# Designing a minibinder against ribosomal protein eL31

The target was large ribosomal subunit protein eL31 from Halobacterium salinarum.

Target sequence: SASEFDDRFVTVPLRDVTKVPSHERAGEAMNIIRQHLAKQFAVDEDAVRLDPSINDAVWSEGNNNPPRKLRVHAGSFAEDGETVVEADYEG

Starting binder sequence: SERERRFLELLRPYASEESARQMFNVFARNVGPDAVEMAREVLAEVKREGRVTRFRIMKTFRRRLAQ

In silico complex, binder last:
Amino acid sequence: SASEFDDRFVTVPLRDVTKVPSHERAGEAMNIIRQHLAKQFAVDEDAVRLDPSINDAVWSEGNNNPPRKLRVHAGSFAEDGETVVEADYEG
Amino acid sequence: SERERRFLELLRPYASEESARQMFNVFARNVGPDAVEMAREVLAEVKREGRVTRFRIMKTFRRRLAQ
């Protein structure tokens, strides 16, 4: 196939979580990560799959204290003629 | 090819046929006729580390090549 595997580390800034109430911030961080990766890989947000390790990292200090940024590892795969992005967190 | 077929069979629990073909092309470009044997070795390593995903398979493969 002509498809290539393209993986990279992406640092996602999360400061915009402060625009929502504090108890919603971890969920908003997950939204921001998905949106950022969708833009970076030029795919729809629904084509981005976040590994549980990212959720664990965002919630590690509770719902209202996500990190100010998170470095994730992301790569793309072919799926039914489309591109799907998968990402995880290793620290 | 037979090598591709064997590779897809190995990856069947972890990837769709399309993504497994993509993965095969990457393996074959880098290690040629050793693609299936390398996939078997990579899978064994990923299984020892925990949950197996196609992304972890590709990351482990890339790490082994860099050595």

All structures and changes in binding described here were computed predictions, and none was checked by measurement.

## Helices 2 and 4 around the target's Phe77

The first variant, Ser19→Val in the binder's helix 2, was predicted to be tolerated, with no clear gain. Serine had rested against the target's Phe77, and valine kept that contact while also reaching Glu79. The binder's Glu18 lost contacts with target Ala78, Asp80 and Gly81, perhaps offsetting the addition. The starting design remained the parent sequence.

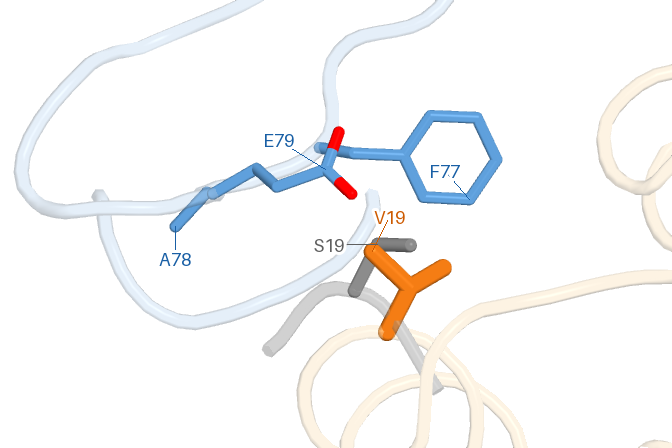
Ser19→Val is shown with the old side chain gray, the new one orange, and target Phe77, Ala78 and Glu79 blue. The close-ups each come from a single predicted structure, whose polar contacts are dashed; only those that persist from model to model count as bonds in the text.

Combining Arg29→Thr in helix 2 with Met58→Val in helix 4 had a strongly negative predicted effect, and both were dropped. Position 29 only grazed the target either way. Val58 still touched target Phe5 and Phe77, but the binder's Ser19 and Gln22 came away from Phe77. The shorter valine may have supported this aromatic patch less well, though neither mutation was tested alone.

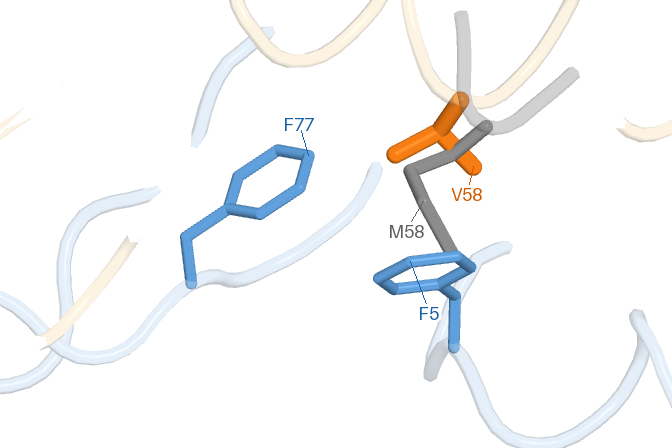
Met58→Val is shown beside target Phe5 and Phe77.

## Helix 4, its preceding loop and the target's acidic residues

Phe55→Ile in helix 4 was predicted to be neutral and was not adopted. The phenylalanine ring had lain across the target's strands, at His73 to Gly75, Phe77 and Glu86 to Asp88, and had also reached Phe5. Isoleucine gave up Phe5 and Gly75, kept the rest and made a backbone hydrogen bond to Glu86. The site apparently did not require an aromatic ring.

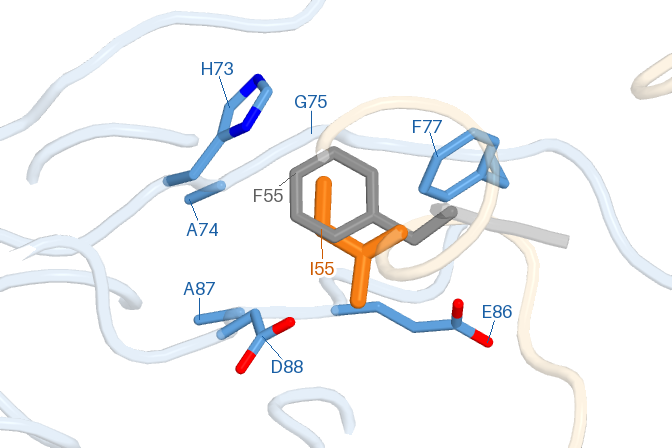
Phe55→Ile is shown among target residues including His73, Phe77, Glu86 and Asp88.

At the next position, Arg56→Lys was predicted to be very damaging, and the parent sequence stood. Both side chains formed a salt bridge with target Asp51, so the local contact did not explain the drop. Helix 2 contacts also shifted, with binder Ser19 leaving target Phe77 and binder Gln22 losing its hydrogen bond to the backbone of target Ser76.

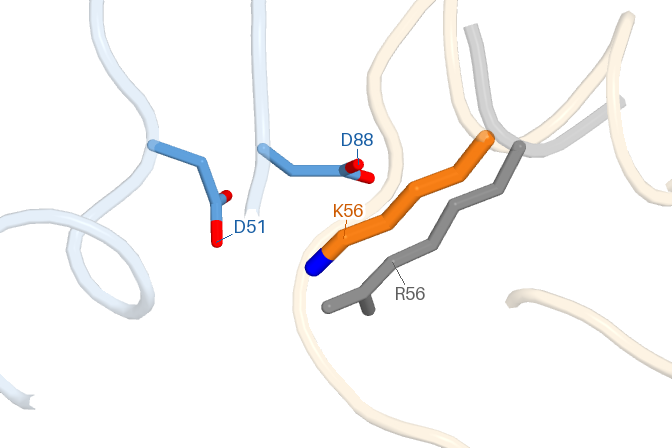
Arg56→Lys is shown with target Asp51 and Asp88.

Arg51→Asn, in the loop before helix 4, scored about level with the parent sequence and was not kept. Arginine had formed a salt bridge with target Asp51, whereas the shorter, neutral asparagine found no lasting partner. That bridge seemed dispensable, possibly because binder Arg56 paired with the same aspartate.

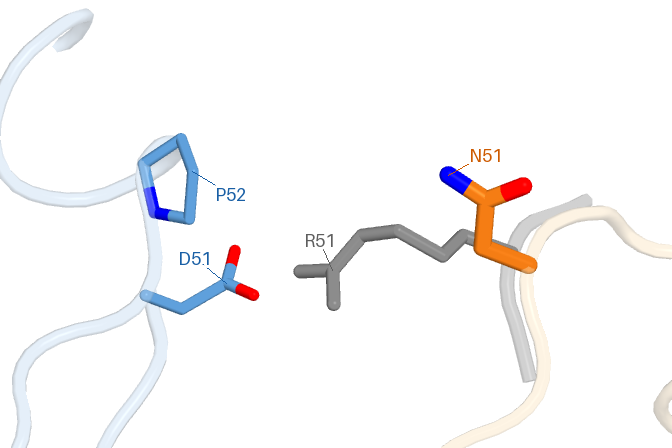
The binder's Arg51→Asn is shown near target Asp51 and Pro52.

The next variant joined Phe55→Ile with Arg56→Lys and was predicted to be advantageous. Ile55 made the same contacts as it had alone, but Lys56 now bridged to target Asp88 as well as Asp51, and binder Arg54 gained a backbone hydrogen bond to target Glu86. The smaller residue at 55 may have let lysine reach both carboxylates. Neither mutation had helped separately, and the pair entered the parent sequence together.

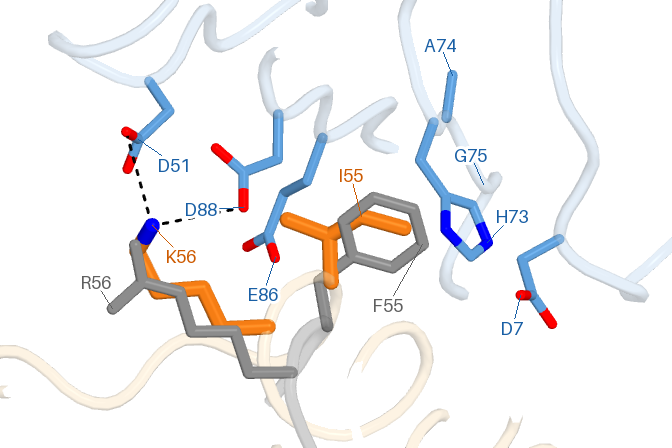
Phe55→Ile and Arg56→Lys are shown with target residues including Asp51, His73, Glu86 and Asp88.

Three helix 4 mutations, Arg54→Tyr, Lys59→Ser and Arg62→Lys, together scored far below the new parent sequence and were discarded. Tyr54 lost the salt bridges to target Glu79 and Glu86, and Ser59 lost those to Asp88 and Glu90, while Lys62 still paired with target Asp7. The binder also sat differently on the target. Removing two positive charges from this acidic surface was a plausible cause, but the individual effects could not be separated.

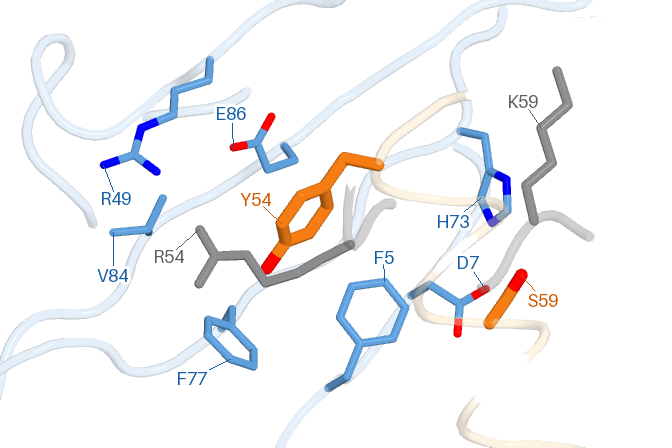
Arg54→Tyr and Lys59→Ser are shown with target residues including Phe5, Asp7, His73, Phe77 and Glu86.

## The helices facing the target's Phe5 and nearby strands

Gln22→Met in helix 2, with Lys59→Asn and Arg62→Leu in helix 4, was expected to hurt binding and was set aside. Met22 touched target Phe5 and Phe77 but lacked glutamine's hydrogen bond to the Ala78 backbone. Asn59 replaced lysine's salt bridges with hydrogen bonds to target His73 and Glu90. Leu62 lost the bridge to target Asp7 and made only glancing contact. Any of these polar losses might have contributed.

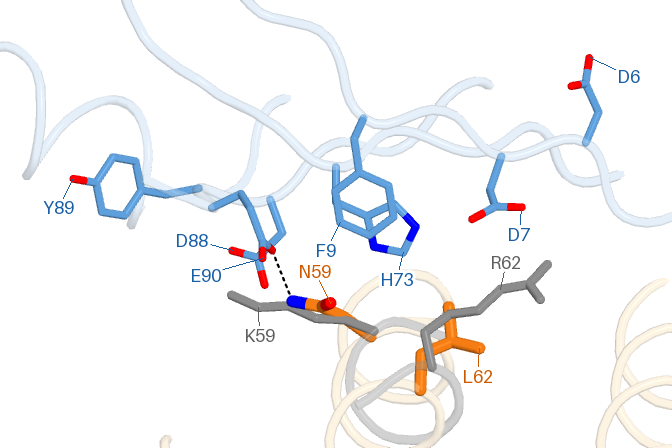
Lys59→Asn and Arg62→Leu are shown with target residues including Asp7, His73, Asp88 and Glu90.

For Ser19→Ile with Met58→Phe, the predicted effect was large and negative, so neither was retained. Ile19 touched target Glu79 instead of Phe77, while Phe58 stayed on Phe77 and traded target Asp7 for Phe5. Binder Gln22 lost its own contact with Phe5. Two bulkier residues may have crowded this patch, although either could have been responsible.

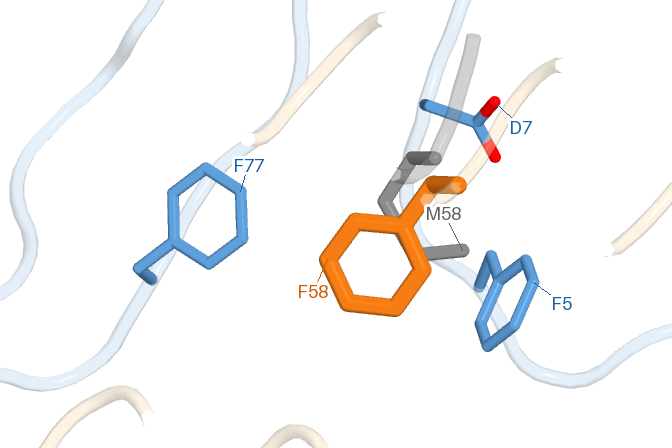
Met58→Phe is shown with target Phe5, Asp7 and Phe77.

Arg62→Ile alone was expected to help, and it joined the parent sequence. Arginine had paired with target Asp7 and leaned on His73, whereas isoleucine settled against Phe5. Binder Ser19 and Gln22 also gained hydrogen bonds to the target backbone at Ala78 and Ser76. Nonpolar contact with Phe5 may have outweighed the lost salt bridge; the earlier Leu62 had not made that contact.

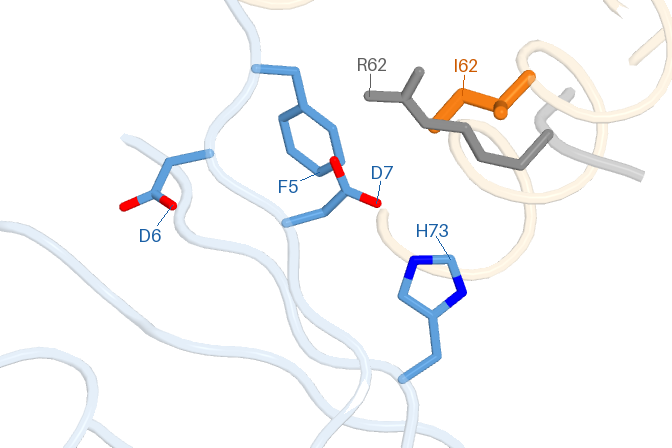
Arg62→Ile is shown with target Phe5, Asp6, Asp7 and His73.

A variant carrying Glu18→Ile and Gln22→Phe in helix 2 and Ile55→Trp in helix 4 was predicted to be severely damaging and was rejected. Ile18 lost the hydrogen bonds to the target backbone at Asp80 and Gly81, and Phe22 lost those at Ser76 and Ala78. Trp55 spread more widely and hydrogen-bonded to target Asp88, but lacked the backbone bond to Glu86. Across these three mutations, added bulk apparently failed to compensate for the lost hydrogen bonds.

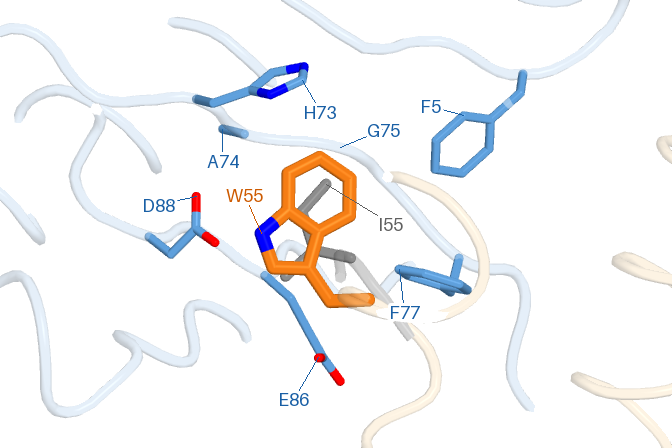
Ile55→Trp is shown among target residues including Phe5, His73, Phe77, Glu86 and Asp88.

## The interface rim and neighbouring positions

Ser1→Asp at the binder's N terminus, Met38→Ile in helix 3 and Thr53→Ser in the loop before helix 4 had a positive predicted effect, and all three were carried forward. Positions 1 and 38 had no persistent contact with the target before or after, and either residue at 53 merely brushed target Asp51 and Glu86. The contacts did not explain the gain or single out a mutation.

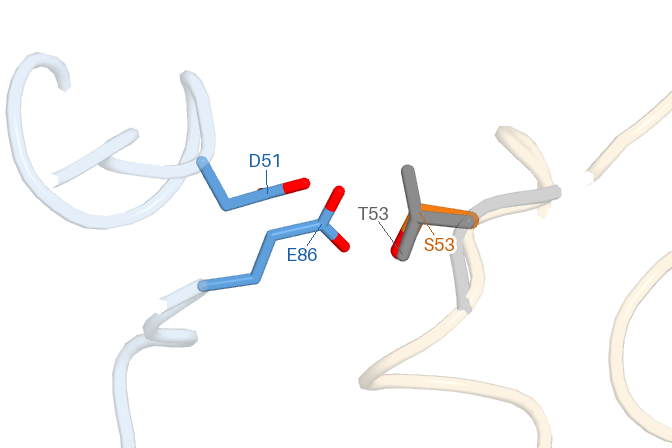
Thr53→Ser is shown near target Asp51 and Glu86.

Arg29→Ala and Asn30→Thr in helix 2, together with Arg54→Glu, scored far below this parent sequence and were dropped. Ala29 lost a salt bridge that arginine had by now formed with target Glu4, and Thr30 lost a faint contact with target Ala2. Glu54 still lay against target Phe77 but put a negative charge beside Glu79 and Glu86, arginine's former partners. Repulsion probably contributed, though this variant did not isolate it.

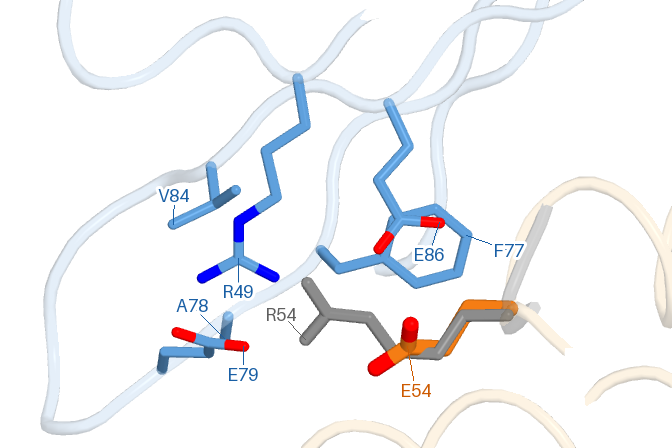
Arg54→Glu is shown with target residues including Arg49, Phe77, Glu79 and Glu86.

On its own, Arg29→Asn was predicted to be tolerated, leaving the parent sequence unchanged. A hydrogen bond to target Glu4 replaced the salt bridge, and binder Asn30 gained one to the backbone of target Ala2. A positive charge therefore seemed unnecessary at position 29.

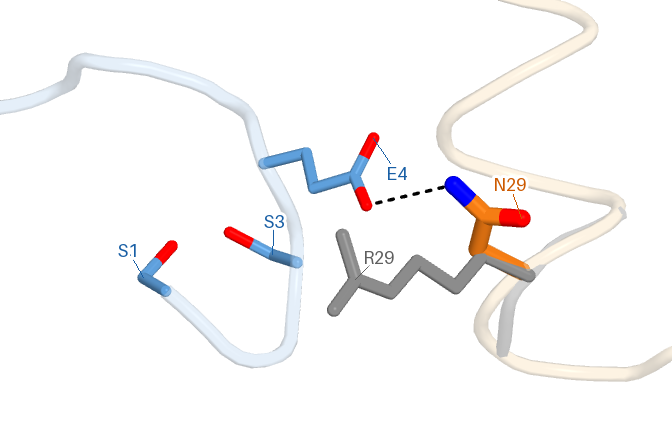
Arg29→Asn is shown with target Ser1, Ser3 and Glu4.

In the binder loop before helix 4, Arg51→Trp with Ser53→Lys was expected to hurt, and neither was kept. Arg51 had rested on target Pro52, but tryptophan found no stable contact, and Lys53 only skimmed target Asp51, Pro52 and Glu86. Binder Lys56 lost its packing against target Asp88, and Lys59 its hydrogen bond to the backbone of target Tyr89. The larger loop residues may have disturbed the seating of helix 4.

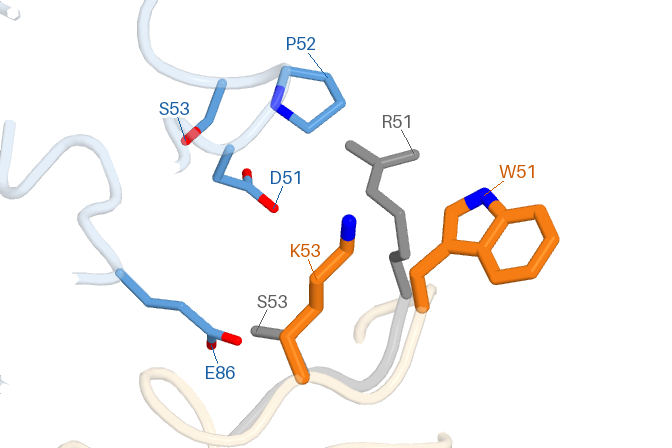
The binder's Arg51→Trp and Ser53→Lys are shown with target Asp51, Pro52, Ser53 and Glu86.

## The whole interface

The best design carried Ser1→Asp, Met38→Ile, Thr53→Ser, Phe55→Ile, Arg56→Lys and Arg62→Ile. It scored far above the starting design, and its interface was predicted with confidence.

Final binder sequence: DERERRFLELLRPYASEESARQMFNVFARNVGPDAVEIAREVLAEVKREGRVSRIKIMKTFIRRLAQ

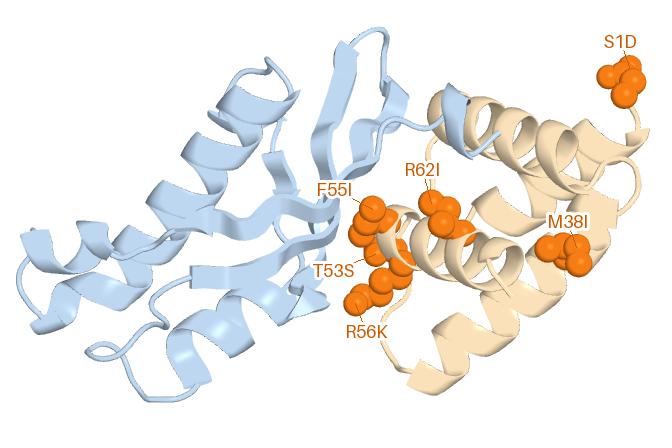
The final complex is shown with the target pale blue, the binder pale orange and the side chains that differ from the start as orange spheres.

The predictions favored a binder that covered the target's Phe5 and Phe77 with moderately sized nonpolar side chains: Met23, Val26, Ile55, Met58 and Ile62. Beside these, they favored positive charges on helix 4, with Arg54 facing target Glu79 and Glu86, Lys56 facing Asp51 and Asp88, and Lys59 facing Asp88 and Glu90. Lys56 was favored only alongside Ile55. On helix 2, polar Glu18, Ser19 and Gln22 hydrogen-bonded to the target backbone between Ser76 and Gly81, although valine was tolerated at 19. Binder positions 29 and 51 each accepted asparagine.

The warnings came mostly from combined mutations and were less certain for any one position. The predictions disfavored removing or reversing the charges at binder positions 54 and 59, making 18 and 22 nonpolar, replacing Met58 with valine or phenylalanine, and introducing tryptophan at 55 or bulkier residues in the loop before helix 4.